How can one small helical protein hold a surface that is greasy in the middle, acidic along one side and positively charged at one corner? That is the problem posed by this site on cytochrome c, a small haem protein that carries electrons, here from a gammaproteobacterium. All structures and outcomes below are computed, and no experiment has confirmed them.

Target sequence: MPYKSKILWIFCSLHWTAVSGSAENNGEQLFLENCAECHQVDGKGIPNIYPALAGNELVQASGEDVALVLIIGRGEMPSFDGAISSEEMASIINYVRNSFGNKGESITGKSIESLQ

Starting binder sequence: LEEEMARLVGLSPEQAAKVRRLYEIRERLRRRVAATGSPYAALIVEELERYIVRRYGRFRRENQ

Predicted starting complex, target first:
């Protein structure tokens, strides 16, 4: 009778809580859930298919312009208008604009809501 | 700007303010394209014009 699976089960339970506690404002988690499939977890995209977010001029220049891309969509990037809230968009945008070597001023969900 | 807004009929004051802001952003992006040739800004300008028409649509239009 193999009891090895019980030990493995207990081990998985002990590590559950450690994984879920890392997000500051959930922007990283929202990026991973909504954006990373195309733009990749490192923000480098896929050459000639999905543009890089790392070192992206538009991303660094204006959070409002990034918000417009999320709201209106662009070619193969779907519109997120109605799929995620303006507060969620702000969290994603602020994460992206301050990750991958980018630096950008924060924007608010209210600012994004005014565009919708 | 004001010409384009005049073509959008049936807007509430809140919708009109949003449309004005979107057109202002479009003009800022057009200036960036002129200054730098940014292909990303140019694509956003194009998509933004379609979005405004789609969302606030002149199918109620400037005149029947």
């Amino acid at each position: 009778m193999p009891y090895k699976s019980k030990i493995l089960w207990i081990f998985c339970s002990l590590h559950w809580t450690a994984v879920s506690g890392s997000a500051e404002n959930n922007g990283e988690q929202l990026f991973l859930e909504n954006c990373a499939e195309c733009h990749q977890v490192d923000g480098k995209g896929i050459p000639n298919i999905y543009p890089a977010l790392a070192g992206n001029e538009l991303v660094q220049a204006s959070g409002e312009d990034v918000a417009l891309v999320l709201i209106i969509g662009r070619g193969e990037m779907p519109s997120f208008d109605g799929a995620i809230s303006s507060e969620e968009m702000a969290s994603i945008i602020n994460y992206v604009r301050n990750s991958f070597g980018n630096k950008g001023e924060s924007i608010t969900g209210k600012s994004i809501e005014s565009l919708q | 700007l004001e010409e384009e807004m005049a073509r959008l009929v049936g807007l509430s004051p809140e919708q009109a303010a949003k449309v004005r802001r979107l057109y202002e952003i479009r003009e800022r992006l057009r200036r960036r394209v002129a200054a730098t040739g940014s292909p990303y800004a140019a694509l956003i300008v194009e998509e933004l014009e379609r979005y405004i028409v789609r969302r606030y649509g002149r199918f109620r239009r400037e005149n029947q």

On the target, L58, L68, I71 and I72 offer grease, E57, E64 and D65 carry negative charge, and R74 is positive. The chain end, E113 to Q116, lies alongside and offers backbone as well as side chains. The binder is a 64-residue minibinder, and helices 2 and 3 hold most of the positions discussed here. Each candidate changes the running best, which at first is the starting design; a candidate predicted to be better replaces it.

Q: Does mutating I to M at position 25 in helix 2, together with R to Y at position 54 in helix 3, sacrifice binding strength?

A: No, predicted strength is about the same, and the running best stays as it is. Neither the starting design nor this candidate settles into a reliable modelled pose, so no contacts can be compared. I to M swaps one greasy side chain for another, while R to Y gives up a positive charge for an aromatic ring. The model offers no structural reason for the result.

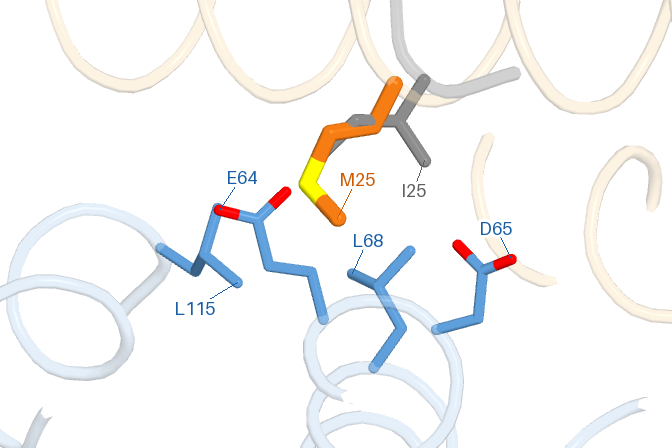
I25M in close-up, with the old side chain gray, the new one orange and the target's E64, D65, L68 and L115 blue. Only one of the repeated predictions is pictured each time, with dashes for its possible hydrogen bonds; the text counts only contacts that most of the models share.

Q: If L became E at position 43 and R became M at position 55, both in helix 3, would binding to the target suffer?

A: No, binding is predicted to improve, and this candidate becomes the running best. The starting design has no dependable pose to compare, but now M55 rests against the target's Q116, and E43 just reaches R74 and G75. A negative side chain near R74 is a plausible benefit, though the two mutations arrive together and neither can be credited alone.

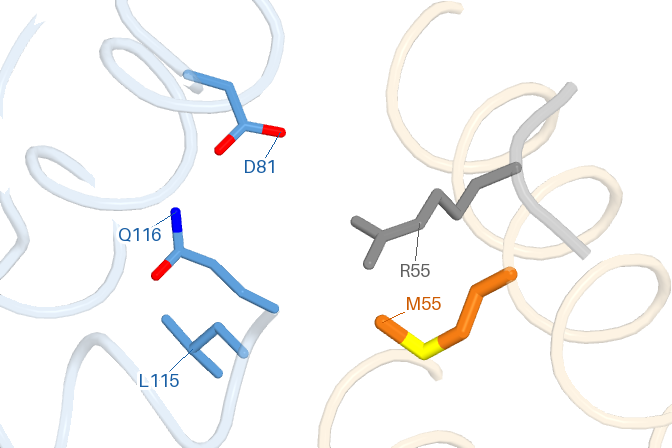
R55M in close-up, with the target's D81, L115 and Q116.

Q: Is the variant with K to Q at position 18 and R to I at position 21, both in helix 2, expected to keep, gain or lose binding to the target?

A: It is likely to lose binding, so the running best is kept. There, K18 lies against the target's S114 and R21 forms a salt bridge with E64. With Q18 and I21 the model no longer finds a trustworthy pose. Both mutations remove positive charge, and isoleucine cannot pair with E64, which probably contributes to the loss.

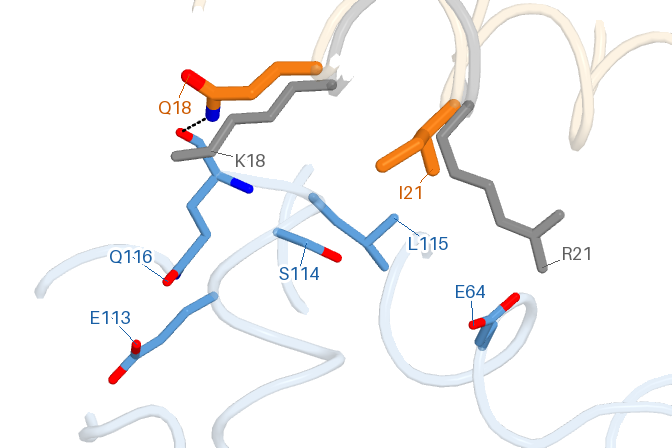
K18Q and R21I in close-up, with the target's E64, E113, S114, L115 and Q116.

Q: Could I to K at position 25 and R to K at position 28, both in helix 2, weaken the interaction with the target?

A: Yes, they likely weaken it, and the running best is unchanged. I25 sits against E64 and L68; K25 keeps E64, adds a salt bridge to it and touches L115, but leaves L68. R28 has a salt bridge with D65 that K28 does not hold, although both are positive. Elsewhere, R21 gains S114, K18 loses it, and I44 loses V69. The new charge pair apparently does not repay what is lost.

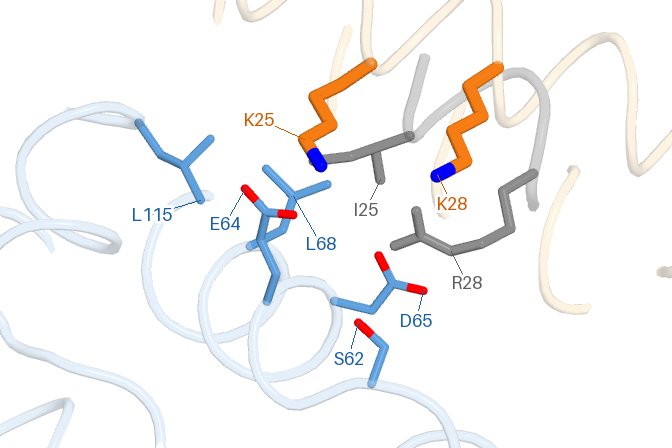
I25K and R28K in close-up, with the target's S62, E64, D65, L68 and L115.

Q: Does R to K at position 21 combined with L to P at position 22, in the middle of helix 2, sacrifice binding strength?

A: No, strength is predicted to be about the same, though the running best is retained. The binder moves on the target. R21 gives up its salt bridge with E64, and K21 lies against L115 instead; L22 leaves L68 and L115, and P22 finds no lasting partner. R28 also loses D65, while I25 reaches L115, I44 reaches D65 and E47 reaches R74. These new contacts may offset the losses, but proline usually disturbs a helix, and the contacts do not fully explain the tie.

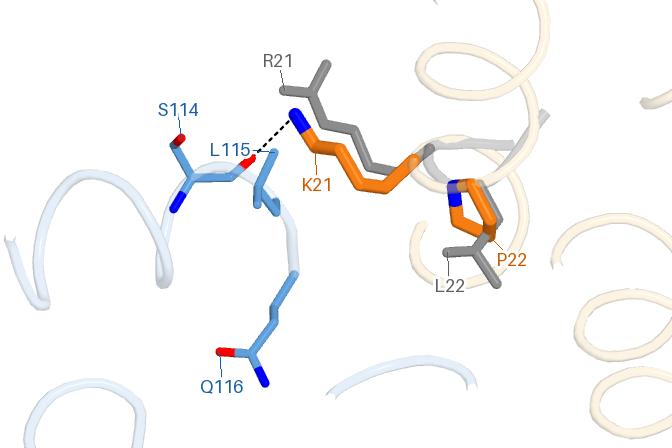
R21K and L22P in close-up, the old binder laid onto the new pose, with the target's S114, L115 and Q116.

Q: If R became D at position 28 in helix 2 and R became T at position 58 in helix 3, would binding to the target suffer?

A: No, it is predicted to hold about steady, and the running best stays in place. Again the binder shifts. R28 loses its salt bridge with D65, as expected when aspartate meets another negative charge. R58 loses a hydrogen bond to the backbone of Q116, and T58 does not replace it. K18 now pairs with D81 and touches Q116, and I44 reaches L68, which may compensate. The tie therefore belongs to a different pose and does not show that D28 suits the original one.

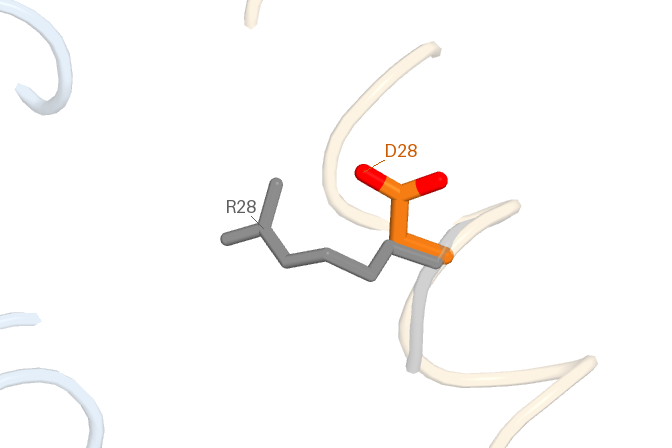
R28D in close-up, the old binder laid onto the new pose, with no target residue near enough to be drawn.

Q: Is the variant with R to N at position 28 in helix 2 and Y to N at position 51 in helix 3 expected to keep, gain or lose binding?

A: It is likely to lose a great deal of binding, so the running best is kept. In it, R28 pairs with D65, while Y51 lies against I71 and I72 and hydrogen-bonds to the backbone of L115. The candidate has no reliable pose. Asparagine has neither arginine's charge nor tyrosine's greasy ring, so both swaps plausibly hurt, but their shares cannot be separated.

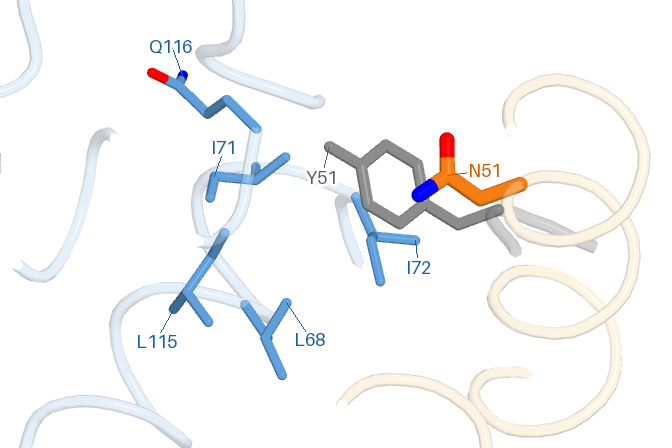
Y51N in close-up, with the target's L68, I71, I72, L115 and Q116.

Q: Could I to H at position 25 in helix 2 and Y to F at position 51 in helix 3 weaken the interaction with the target?

A: Yes, they likely weaken it severely, and the running best carries on. I25 touches E64 and L68, and Y51 covers I71 and I72 while bonding to the backbone of L115. Neither replacement can be placed with confidence. Phenylalanine keeps the ring but lacks the hydroxyl, and histidine is more polar than isoleucine; either change could matter, and this pair does not say which.

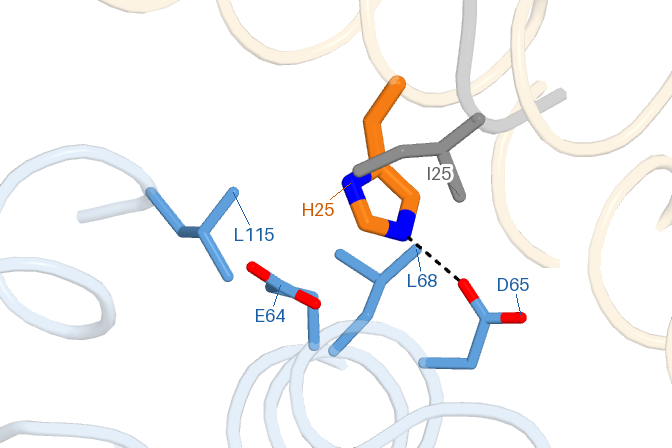
I25H in close-up, with the target's E64, D65, L68 and L115.

Q: Does E to D at position 47 with Y to N at position 51, both in helix 3, sacrifice binding strength?

A: Yes, the predicted sacrifice is large, and the running best is not replaced. E47 lies along I72, next to the patch of I71 and I72 that Y51 covers. The model again loses a dependable pose. Aspartate keeps the charge but is shorter, and asparagine is smaller and more polar than tyrosine, so reduced cover over the isoleucines is a reasonable inference.

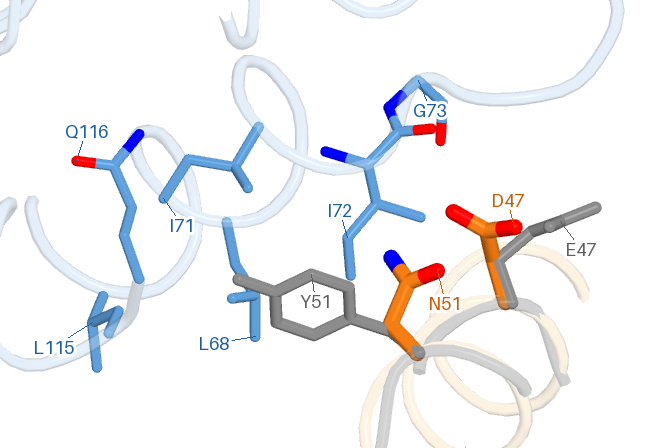
Y51N and E47D in close-up, the variant laid onto the earlier design's pose, with the target's L68, I71, I72, G73, L115 and Q116.

Q: If Y became E at position 40 and M became W at position 55, at opposite ends of helix 3, would binding to the target suffer?

A: Yes, binding is predicted to suffer, and the running best stands. Y40 rests on L58 and R74; E40 instead hydrogen-bonds to N56 and forms a salt bridge with R74. W55 only grazes Q116, where M55 sits firmly. K18 gains Q116 and I25 gains L115, but K18 leaves S114, E47 leaves I72, and Y51 loses its bond to the backbone of L115. The fresh salt bridge seems too little to offset these losses.

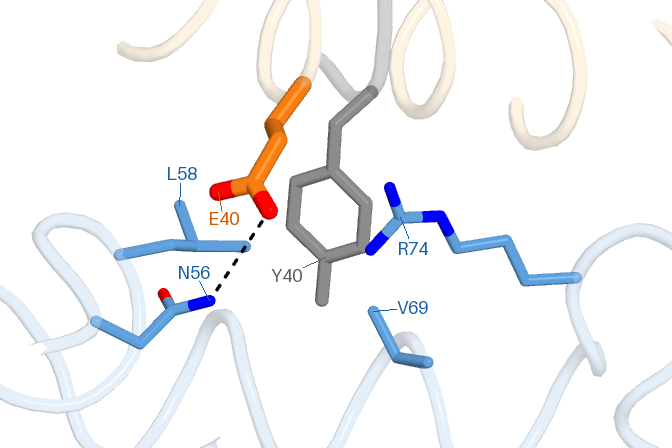
Y40E in close-up, with the target's N56, L58, V69 and R74.

Q: Is the variant with I to Y at position 25 in helix 2 and E to W at position 43 in helix 3 expected to keep, gain or lose binding?

A: It is likely to keep it at about the same level, so the running best remains. Y25 holds I25's contacts with E64 and L68 and adds hydrogen bonds to the side chain and backbone of D65. W43 lies on G73 and R74, where E43 has only light contact with R74 and G75. R21 gains S114, S38 bonds to E57 and I44 meets D65, but R28 loses its salt bridge with D65. Gains and losses may roughly cancel.

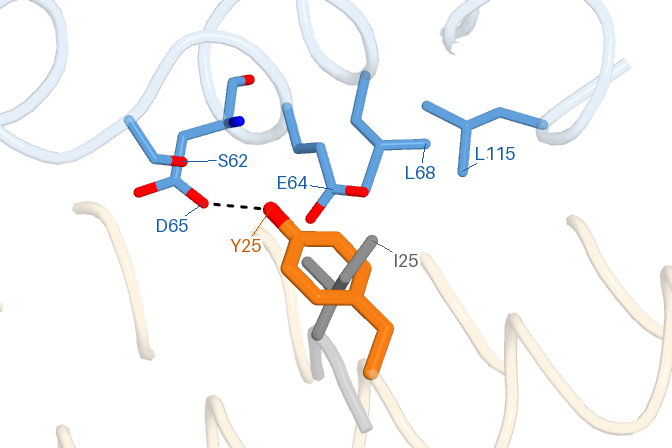
I25Y in close-up, with the target's S62, E64, D65, L68 and L115.

Q: Could E to A at position 43 and M to R at position 55, both in helix 3, weaken the interaction with the target?

A: Yes, they likely weaken it, and the running best is unchanged. E43 lightly touches R74 and G75, and M55 lies against Q116; the candidate gives no pose firm enough to show what replaces them. Alanine removes the negative charge near R74, which may be part of the cost, but the two effects remain entangled.

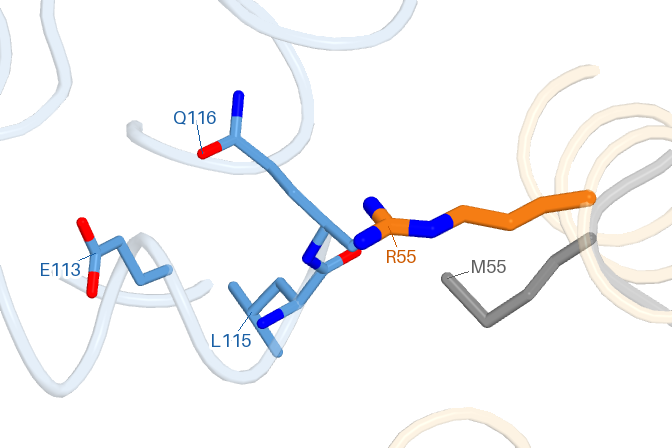
M55R in close-up, the variant laid onto the earlier design's pose, with the target's E113, L115 and Q116.

Q: Does L to N at position 29 in helix 2, paired with Y to Q at position 40 in helix 3, sacrifice binding strength?

A: No, predicted strength improves, and this candidate becomes the running best. L29 merely brushes L58 and D65, whereas N29 hydrogen-bonds to D65. Q40 trades Y40's firm hold on L58 and R74 for light contact with N56, E57, L58 and R74. K18 also reaches Q116 and S38 bonds to E57, while I44 leaves V69. A polar side chain beside acidic D65 is a likely help, though the pair is not separated.

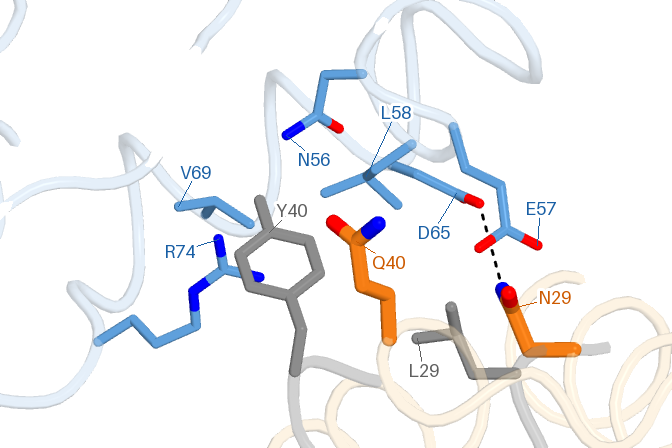
Y40Q and L29N in close-up, with the target's N56, E57, L58, D65, V69 and R74.

Q: If K became Q at position 18 in helix 2 and Q became T at position 40 in helix 3, would binding to the target suffer?

A: Yes, binding is predicted to suffer, and the running best is kept. K18 touches S114 and Q116; Q18 stays on S114, even bonding to its backbone, but leaves Q116. T40 rests on L58 and gives up Q40's light contacts with N56, E57 and R74. The narrower reach of both side chains may explain the drop.

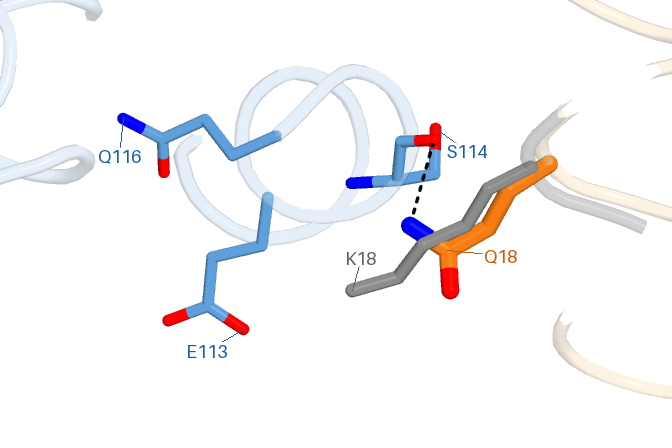
K18Q in close-up, with the target's E113, S114 and Q116.

Q: Is the variant with G to R at position 10, in a loop, and I to T at position 44 in helix 3 expected to keep, gain or lose binding?

A: It is likely to gain a great deal of binding, and it becomes the running best. I44 lies against L58; T44 hydrogen-bonds to R74 instead. Q40 now rests on L58, and E47 forms a salt bridge with R74, while K18 leaves the side of Q116. Better polar pairing around R74 is a plausible reason. Position 10 has no lasting contact before or after, so any part played by R10 is unexplained.

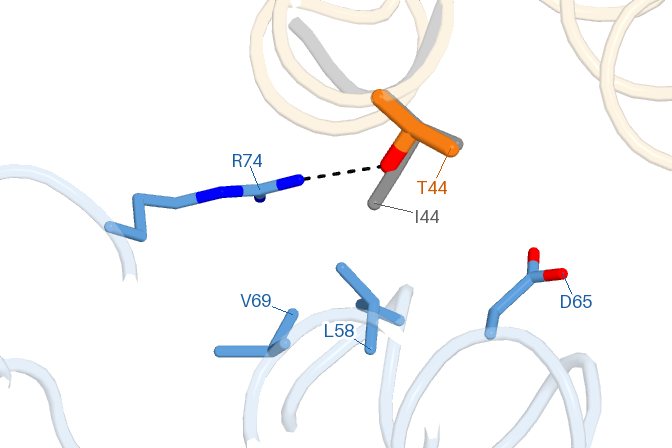
I44T in close-up, with the target's L58, D65, V69 and R74.

Q: Could K to Y at position 18 and I to L at position 25, both in helix 2, weaken the interaction with the target?

A: Yes, they likely weaken it greatly, so the running best stays. K18 touches S114 and bonds to the backbone of Q116. Y18 moves to L115 and Q116, bonding to the backbone of L115. L25 keeps all of I25's contacts: E64, L68 and L115. Meanwhile R21 and L22 leave L115, R21 turns to S114, and E47 leaves I72. The bulkier tyrosine may displace its neighbors at L115.

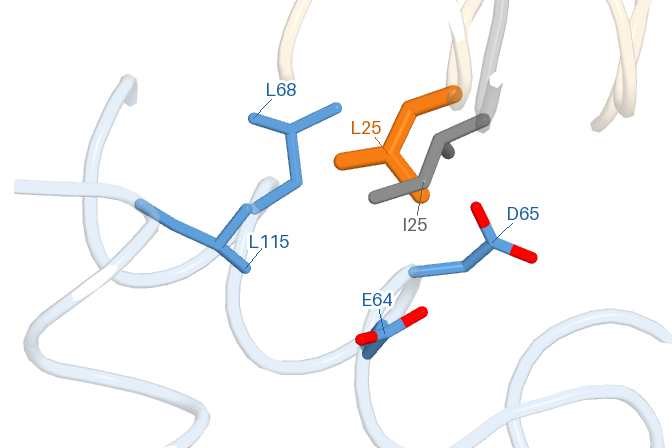
I25L in close-up, with the target's E64, D65, L68 and L115.

Q: Does K to Y at position 18 in helix 2, together with Y to L at position 51 in helix 3, sacrifice binding strength?

A: Yes, a large loss is predicted, and the running best is unchanged. Y18 again exchanges S114 and the backbone of Q116 for L115. Y51 covers I71 and I72 and bonds to the backbone of L115; L51 only skims L68 and I72 and cannot make that bond. L22 leaves L115, and I25 leaves E64 and L68, despite new hydrogen bonds from R21 to S114 and the backbone of S111. Losing tyrosine's ring and hydroxyl probably adds to the damage.

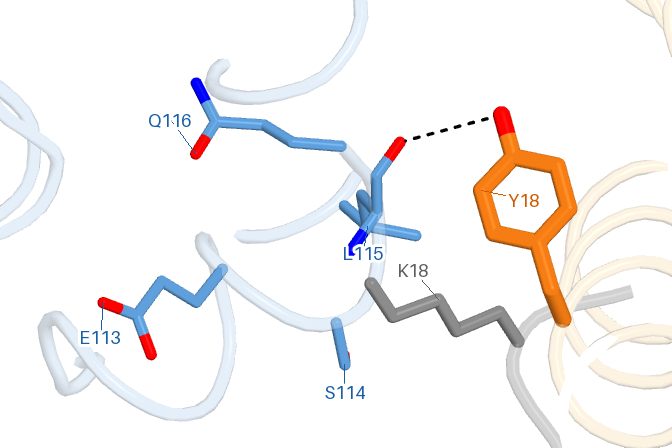
K18Y in close-up, with the target's E113, S114, L115 and Q116.

The overall best is the running best that carries L43E, R55M, L29N, Y40Q, G10R and I44T, predicted to be far better than the start.

Final binder sequence: LEEEMARLVRLSPEQAAKVRRLYEIRERNRRRVAATGSPQAAETVEELERYIVRMYGRFRRENQ

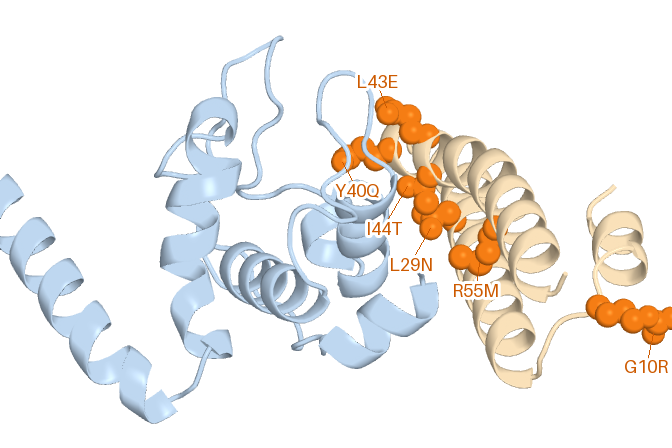
The whole final complex, with the target pale blue, the binder pale orange and the side chains that differ from the start as orange spheres.

Q: What does this target want from a binder?

A: The predictions favor three matched zones. Along the acidic side, helix 2 needs positive and polar side chains: R21 pairs with E64, R28 with E64 and D65, and R32 with D65, while N29 hydrogen-bonds to D65. Replacements at 21 and 28 never improve the prediction, and the ties there come with a shifted pose.

In the greasy middle, Y51 covers I71 and I72 and reaches the backbone of L115. Every candidate that replaces it, with N, F or L, fares far worse, though always alongside another mutation. I25 suits L68 and L115; M and Y in its place accompany ties, so the position tolerates some variety, but K and H accompany losses.

Around R74, E43 and E47 supply negative charge and T44 a hydrogen bond. More charge is not automatically better, since E40 accompanies a loss even with its salt bridge.

At the chain end, K18 looks preferable to Q or Y, and M55 to W or R, again with partner mutations clouding the verdict.

So avoid trading away Y51, stripping positive charge from the side facing E64 and D65, or judging a mutation by its one new contact while its neighbors let go.